Researcher: The target is the YfcL protein from Chromatiaceae, possibly just one domain of it: MITTAAPEHYIDAVADYFDGLIPEASDDQLFAAGYLRGHFDLAVGNLEVIAEPFDKTQLCNWVEKSLQHAITAGELDSHDQLHVKQLWQQVQAIAA

The starting nanobody, numbered sequentially along its chain, is: QVQLQESGGGLVQPGGSLRLSCAASGSISSFNILGWYRQPPGKQREWVATIVYGDVTKYADSVKGRFAISRDNAKNTVYLQMNDLKPEDTAVYYCNARRFGEDSWGQGTQVTVSS

This is the structural model for those sequences.
């Protein structure tokens, strides 16, 4: 079967995951979700501009590099890094 | 790409206040991450404050309780209210906006805190 130019089912599942986050989540969890979603969406957009096919593995590698660069720049303290990392593990595990 | 223009910098005495503005050339409602960064003289650029989707905010320890980030989507503007300014806050302040496929930076505005 010919694969699509992007892992659209995974991208849609991640968007649904973020849209469905429970309102009772703590402010720290909500911050981590918004922050991670920003890096995820940035990575998707950057890969789509390249106009070459990519899969979930390539997308996740871009997100990881983007997060690491931002962490090195001092954008997250150690507490927020932990929350973002935990959430990122959950997002990477989404089956689509 | 959105154009970002910072303003509101200047010279202020210790203990004073300034409000920085970051005007965007287009809608900011679609941006997932908006932030302020600063580059002190002779140092690397460092993170100051972030506001994410849902208006949840975070601050660097050095500015907690003194600075407040906010946004006004109707005016396409991000703000940084800076109170109780200290000489260590002297820097060029940059705003940053990130969304789907876009990571935009402003040109910077100078803040100088000196007696």
């Amino acid at each position: 079967m010919i694969t699509t130019a992007a892992p659209e089912h995974y991208i849609d599942a991640v968007a649904d995951y973020f849209d469905g986050l429970i309102p009772e989540a703590s402010d720290d969890q909500l911050f981590a979700a918004g922050y991670l979603r920003g890096h995820f969406d940035l990575a998707v957009g950057n890969l789509e501009v390249i106009a070459e096919p990519f899969d979930k593995t390539q997308l996740c590698n871009w997100v990881e590099k983007s997060l690491q660069h931002a962490i090195t720049a001092g954008e997250l303290d150690s507490h927020d890094q932990l929350h973002v990392k935990q959430l990122w593990q959950q997002v990477q595990a989404i089956a689509a | 790409q959105v154009q970002l223009q910072e303003s509101g910098g200047g010279l202020v005495q210790p203990g004073g206040s300034l409000r920085l503005s970051c005007a965007a050339s287009g809608s900011i409602s679609s941006f997932n991450i908006l932030g302020w960064y600063r580059q002190p003289p002779g140092k690397q650029r460092e993170w100051v404050a972030t506001i994410v989707y849902g208006d949840v905010t975070k601050y660097a320890d050095s500015v907690k309780g003194r600075f407040a980030i906010s946004r006004d989507n109707a005016k396409n503007t991000v703000y940084l209210q800076m109170n109780d300014l200290k000489p260590e806050d002297t820097a060029v302040y940059y705003c940053n906006a990130r969304r789907f496929g876009e990571d935009s930076w402003g040109q910077g505005t100078q803040v100088t805190v000196s007696s």

Modeller: The structures and binding outcomes here are all computed predictions, with no affinity measurements behind them.

Researcher: In the binder's CDR1, N32 rests against target G38. What does N32A do?

Modeller: It is predicted to be harmful, and the variant has no reliable placement on the target. Glycine leaves a patch of helix exposed, and alanine may be too short to cover it in this design.

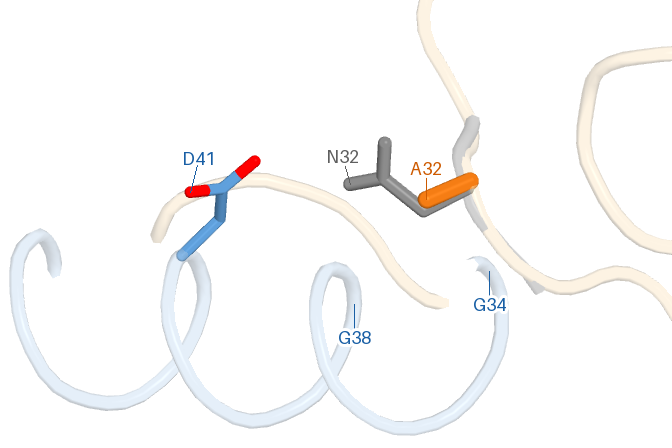
Binder N32A near target G34, G38 and D41, with the old side chain gray, the new one orange and target residues blue. Each close-up shows one of several predicted models, with close polar atoms joined by dashes; some don't hold up in repeat predictions, and the text doesn't count them.

Researcher: K58 in CDR2 forms salt bridges with target D28 and D80 and leans on target F31. How does K58N fare?

Modeller: The substitution is predicted to be very harmful, leaving the binding position uncertain. Asparagine is short and neutral, so it probably can neither reach the aspartates nor balance their charge.

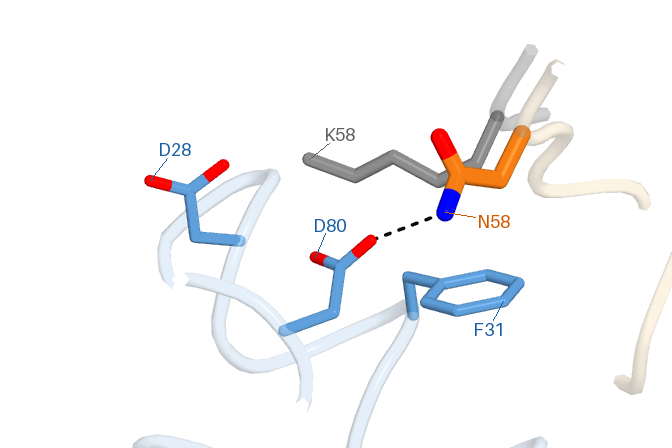
Binder K58N with target D28, F31 and D80.

Researcher: G101 in CDR3 only grazes target D41, L42, G45 and N46. What about G101I?

Modeller: That is predicted to be harmful, with no dependable model of the complex. The loop may lie too close to the target helix to fit a branched side chain comfortably.

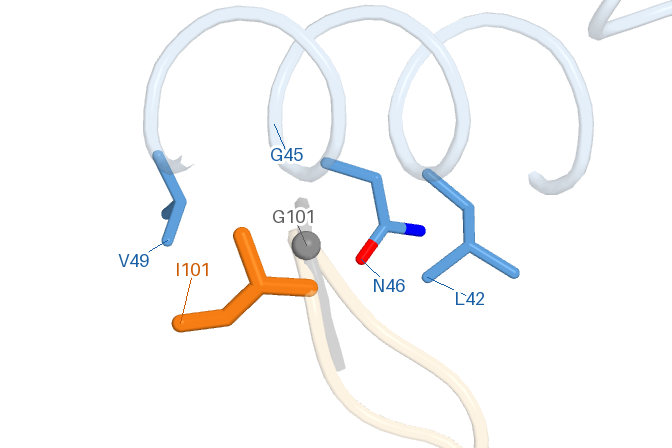
Binder G101I with target L42, G45, N46 and V49.

Researcher: And G101L, at the same lightly touching glycine?

Modeller: Leucine is also predicted to be harmful and gives no clear binding arrangement. It branches farther from the backbone than isoleucine, so the likely problem is bulk in general, or the loss of glycine's flexibility.

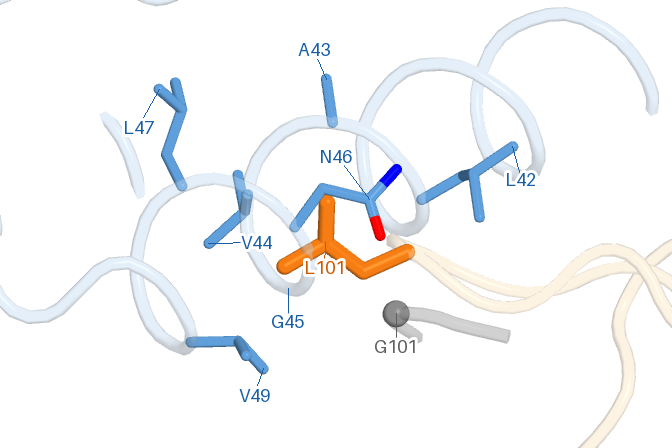
Binder G101L laid onto the earlier design's pose, near target L42, G45, N46 and V49.

Researcher: R99 in CDR3 just brushes target L42. What happens with R99W?

Modeller: The prediction is that it is very harmful, and no convincing complex emerges. So faint a contact doesn't explain the loss, though a large rigid ring might disturb the loop's shape.

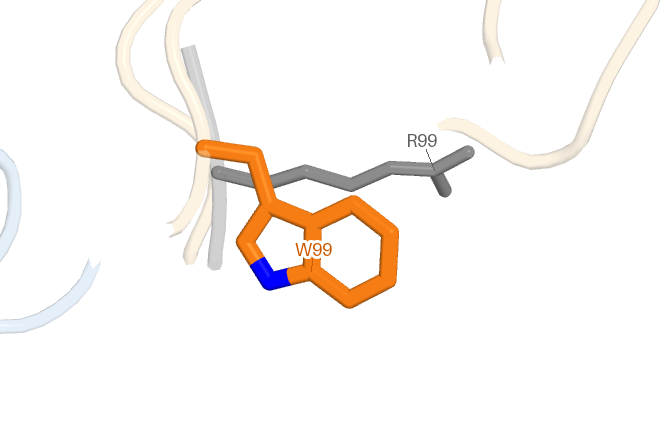
Binder R99W laid onto the earlier design's pose, with no target residue close enough to draw.

Researcher: Next door, F100 lies against target D41, V44 and G45. What does F100T do?

Modeller: It is predicted to be harmful, and the binder's placement becomes doubtful. A flat ring can cover the exposed helix at glycine and reach the neighbouring valine, which the small, polar threonine probably cannot.

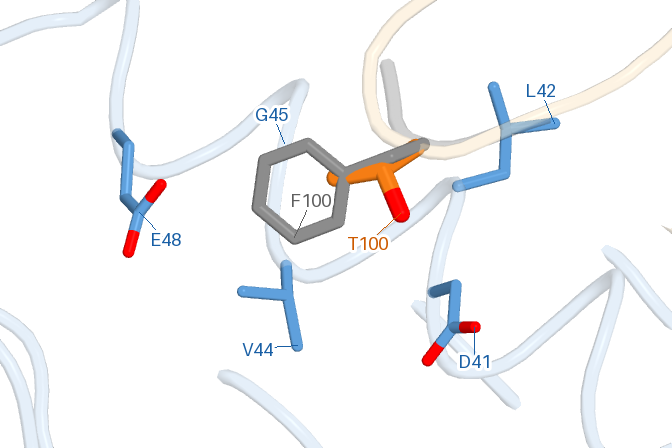
Binder F100T with target D41, L42, V44, G45 and E48.

Researcher: Back at R99, with its faint touch on target L42, how about R99E?

Modeller: Reversing the charge is predicted to be harmful, with no trustworthy binding geometry. The target is acidic, so repulsion is plausible, but no specific contact shows it.

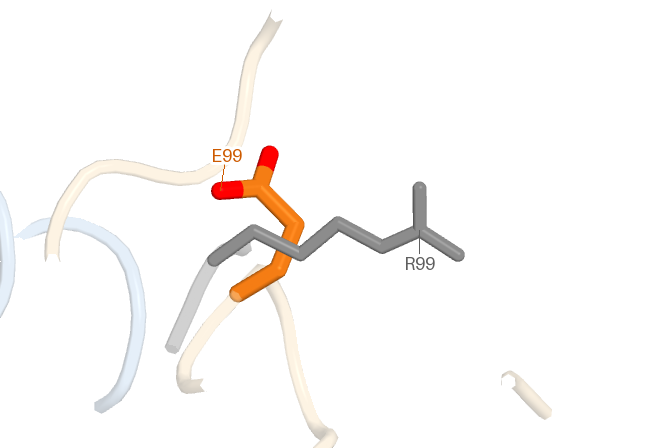
Binder R99E, with no target residue near enough to draw.

Researcher: R98 in CDR3 hydrogen-bonds to target H39 and forms a salt bridge with target E75, while G101 skims the helix around target G45. What if R98K and G101A come together?

Modeller: The pair is predicted to be harmless, about level with the starting design, which remains the best design so far. K98 loses those polar bonds and only grazes target H39 and L42. A101 settles against target G45, and binder F100 loses target D41. Gains and losses may cancel, but the two substitutions can't be judged separately.

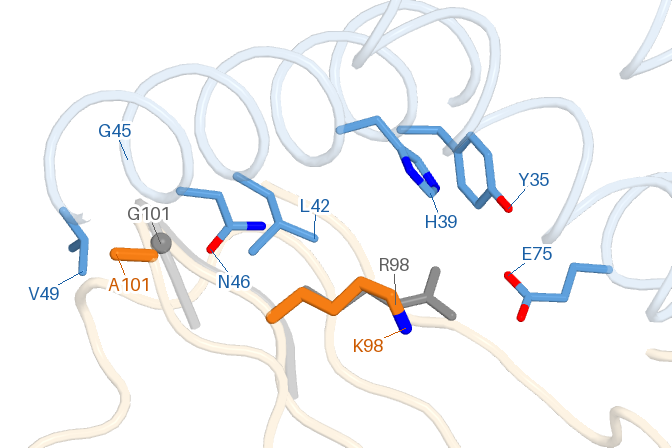
Binder R98K and G101A with target H39, L42, G45 and E75.

Researcher: I33 in CDR1 sits against target Y35 and G38. How does I33M do?

Modeller: Although it stays hydrophobic, it is predicted to be very harmful, and the complex is left unresolved. That suggests shape matters here: the compact, branched isoleucine may fit beside the tyrosine better than a long, flexible methionine.

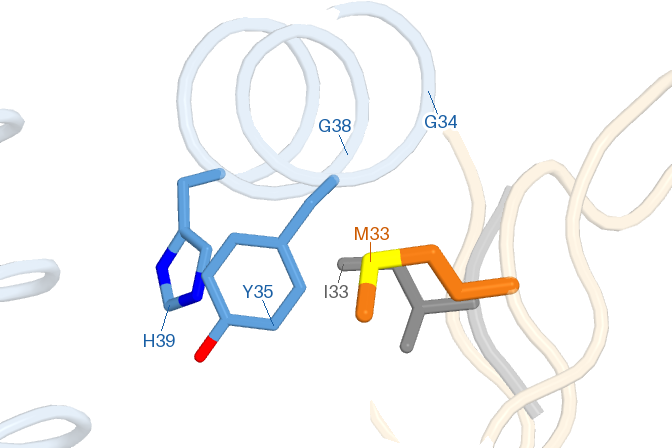
Binder I33M with target G34, Y35, G38 and H39.

Researcher: Take I33T, at that same contact with target Y35 and G38, along with D103Y in CDR3, where the aspartate touches target L42.

Modeller: Together they are predicted to be very harmful, with no reliable fit to the target. Threonine keeps the branching but is smaller and more polar, while tyrosine adds bulk to CDR3. Either could be responsible.

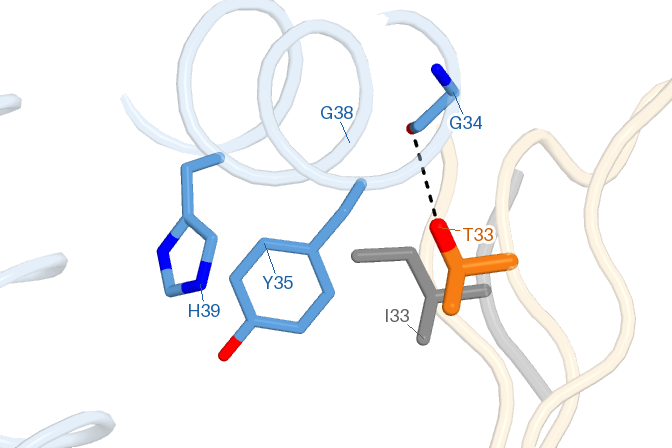
Binder I33T, from the variant that also carries D103Y, with target G34, Y35, G38 and H39.

Researcher: T50 in CDR2 contacts the ring of target F31. What about T50V?

Modeller: This one is predicted to be harmful, and its placement is uncertain. Valine has nearly the same shape and should suit an aromatic neighbour, so the contact doesn't explain it. The hydroxyl may help organize the binder itself.

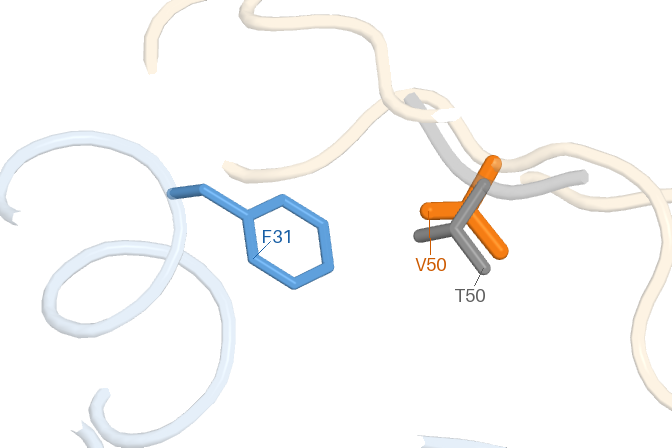
Binder T50V with target F31.

Researcher: Returning to K58, which pairs with target D28 and D80 and rests on target F31, what does K58R do?

Modeller: Arginine is predicted to be helpful, and this variant becomes the best design so far. R58 keeps the same partners. Its broad, flat guanidinium group may bridge the aspartates and lie against the ring better than lysine's tip. With the asparagine result, this points to a need for length and positive charge.

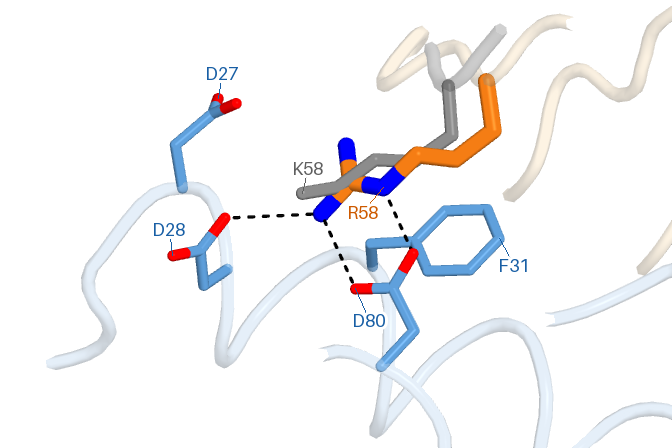
Binder K58R with target D27, D28, F31 and D80.

Researcher: With R58 in place, what does N32K do to the residue resting on target G38?

Modeller: It is predicted to be very harmful, yielding no credible complex. Target D41 is nearby, but so is target R37, and a long, positive side chain may be crowded or repelled there.

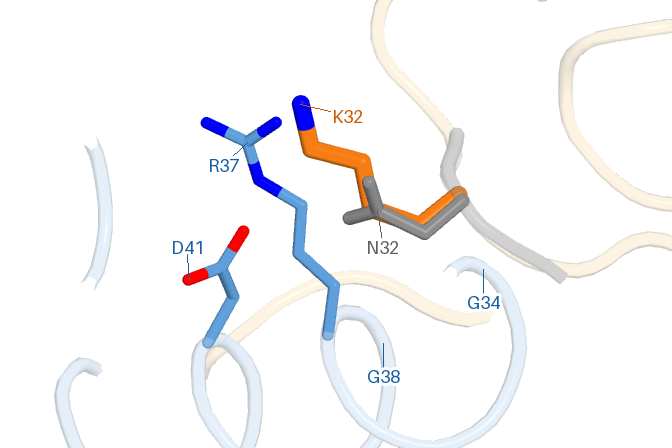
Binder N32K laid onto the earlier design's pose, with target G34, R37, G38 and D41.

Researcher: What about G101S, where the glycine lightly meets target D41, L42, G45 and N46?

Modeller: Serine is predicted to be harmful. It presses against target G45, while binder F100 loses target D41. Even a small side chain seems to shift the loop. The alanine variant shows the same contact changes without a net loss, though, so these alone don't account for the outcome.

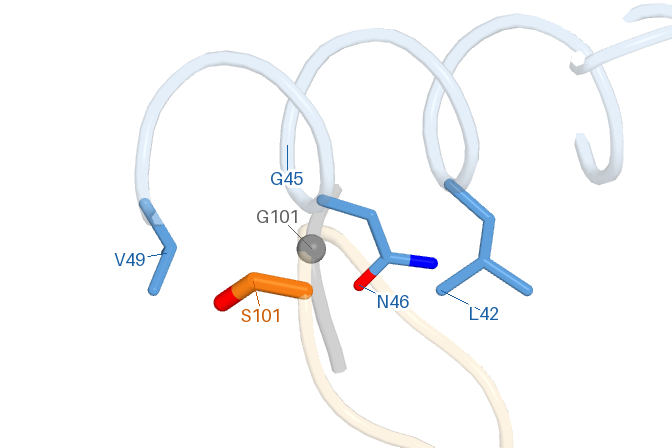
Binder G101S with target L42, G45, N46 and V49.

Researcher: Y53 in CDR2 makes only glancing contact with target I22. How does Y53S fare?

Modeller: It is predicted to be helpful, so S53 joins R58 in the best design so far. The serine has no lasting contact with the target, and the reason for the gain is unclear. Removing a bulky ring that contributes little may let CDR2 settle more easily.

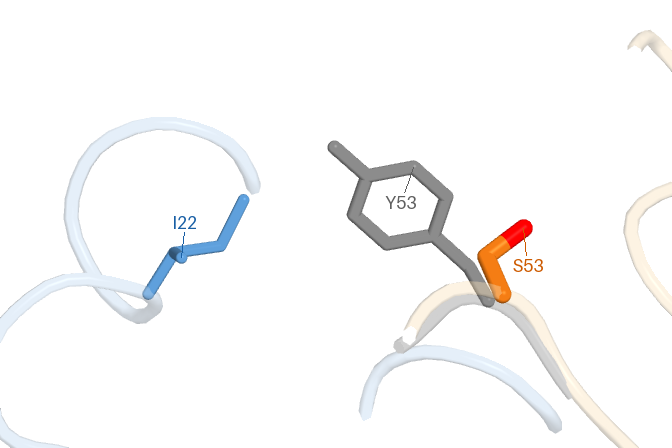
Binder Y53S with target I22.

Researcher: On that design, N32 still lies on target G38 and R99 still brushes target L42. What happens with N32A and R99M together?

Modeller: The combination is predicted to be very helpful, and both substitutions enter the best design so far. A32 has no persistent target contact, and M99 only grazes target L42. The gains appear elsewhere: binder F31 meets target R37, binder I33 reaches target H39, and binder R98 lies against target L42, although binder F100 loses target D41. The loops seem to reseat.

Researcher: How does that square with N32A alone?

Modeller: Alone, it is predicted to be harmful in the starting design, so its effect may depend on its surroundings. R99M never appears alone, and R58 and S53 are now present too, so neither new substitution can take the credit.

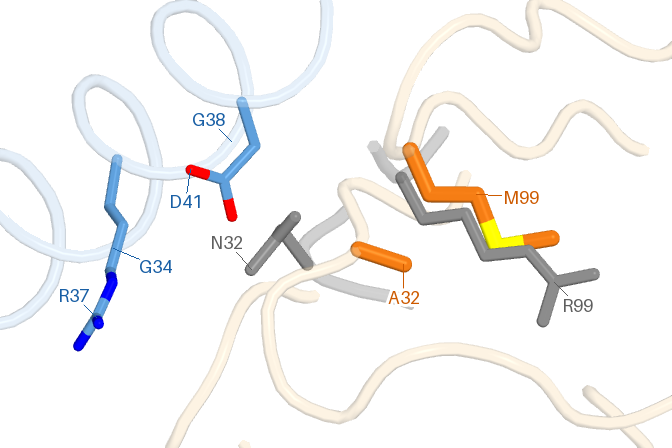
Binder N32A, from the variant that also carries R99M, with target G34, R37, G38 and D41.

Researcher: R98 now rests on target L42 and keeps its salt bridge with target E75. What does R98W do?

Modeller: Tryptophan is predicted to be very harmful, with no well-defined binding position. It cannot pair with the glutamate, and its rigid bulk may not fit. Since the lysine variant holds level without that salt bridge, losing it is probably only part of the explanation.

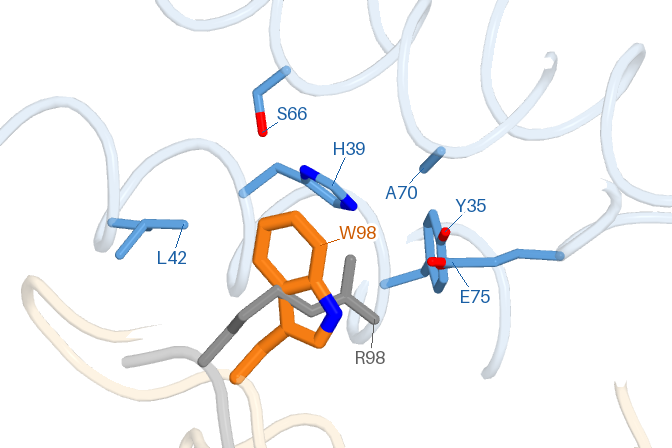
Binder R98W with target Y35, H39, L42 and E75.

Researcher: How about R98H with F100L? The arginine contacts target L42 and E75, and the phenylalanine covers target V44 and G45.

Modeller: That pair is predicted to be very harmful. H98 only skims target L42 and E75, and L100 has no stable contact. Binder F31 picks up target D41, evidently too little to compensate. Both CDR3 anchors seem to loosen, and their shares of the loss can't be separated.

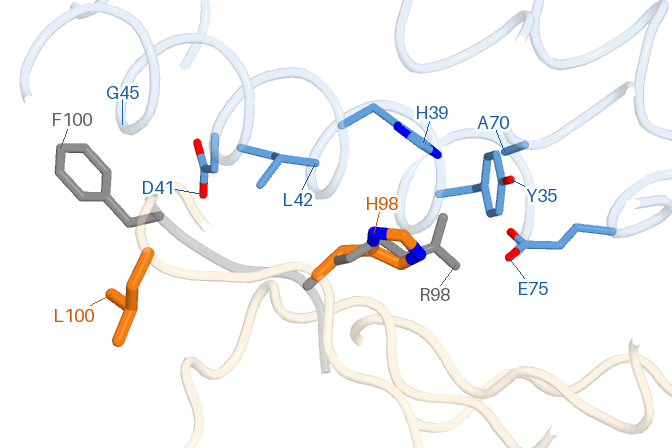
Binder R98H and F100L with target H39, L42, G45 and E75.

Researcher: G101 still sits lightly by target D41, L42, G45 and N46. What does G101I do in the best design so far?

Modeller: Here it is predicted to be very harmful. I101 lodges against target G45, N46 and V49, but binder R98 loses target L42 and binder F100 loses target V44 and G45. The isoleucine probably props the loop away from the helix, sacrificing more valuable contacts than it makes.

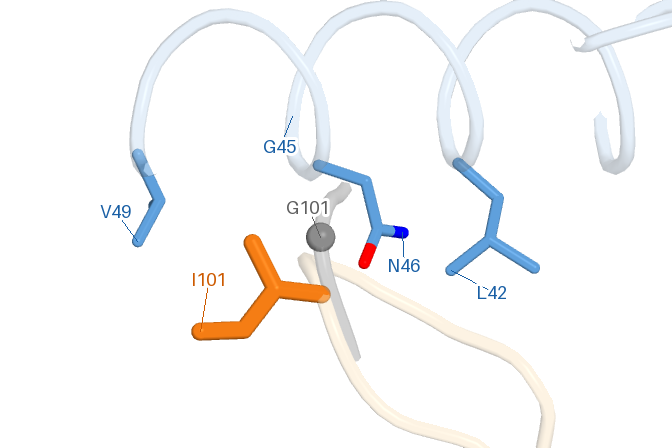
Binder G101I with target L42, G45, N46 and V49.

Researcher: Which design is the best overall?

Modeller: The one carrying N32A, Y53S, K58R and R99M. It is predicted to bind far better than the starting design, and its interface is modelled with confidence. Its sequence is: QVQLQESGGGLVQPGGSLRLSCAASGSISSFAILGWYRQPPGKQREWVATIVSGDVTRYADSVKGRFAISRDNAKNTVYLQMNDLKPEDTAVYYCNARMFGEDSWGQGTQVTVSS

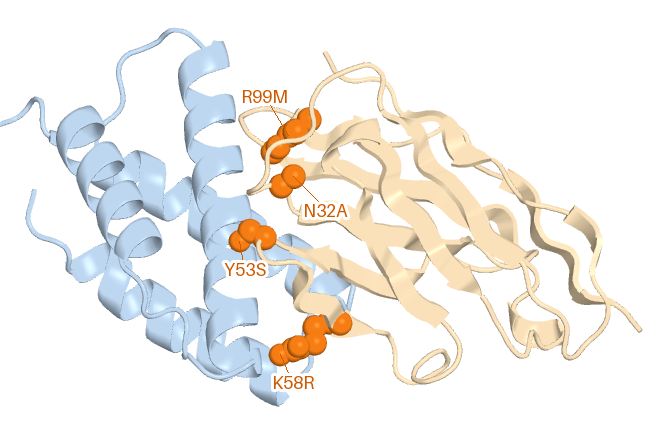
The final complex, with the target pale blue, the binder pale orange and the side chains that differ from the start as orange spheres.

Researcher: What does this target want from a binder?

Modeller: The predictions favor a long, positive side chain at binder position 58, preferably arginine, which in the final model pairs with target D27, D28 and D80. It also helps surround target F31, together with binder T50, V52 and V56. Along the target's helical face, they favor a branched hydrophobic I33 against target Y35, G38 and H39, and an aromatic F100 over target V44 and G45, while binder F31 meets target R37. Target E75 is held by framework Y37 and W47 and by R98, where a long, flexible, positive side chain appears to suit best.

Around these anchors, the predictions favor glycine at binder position 101, serine over tyrosine at 53, and A32 paired with M99. They disfavor bulk at 101, lysine at 32, tryptophan at 98 or 99, glutamate at 99, asparagine at 58, threonine at 100, and even the conservative-looking I33M and T50V.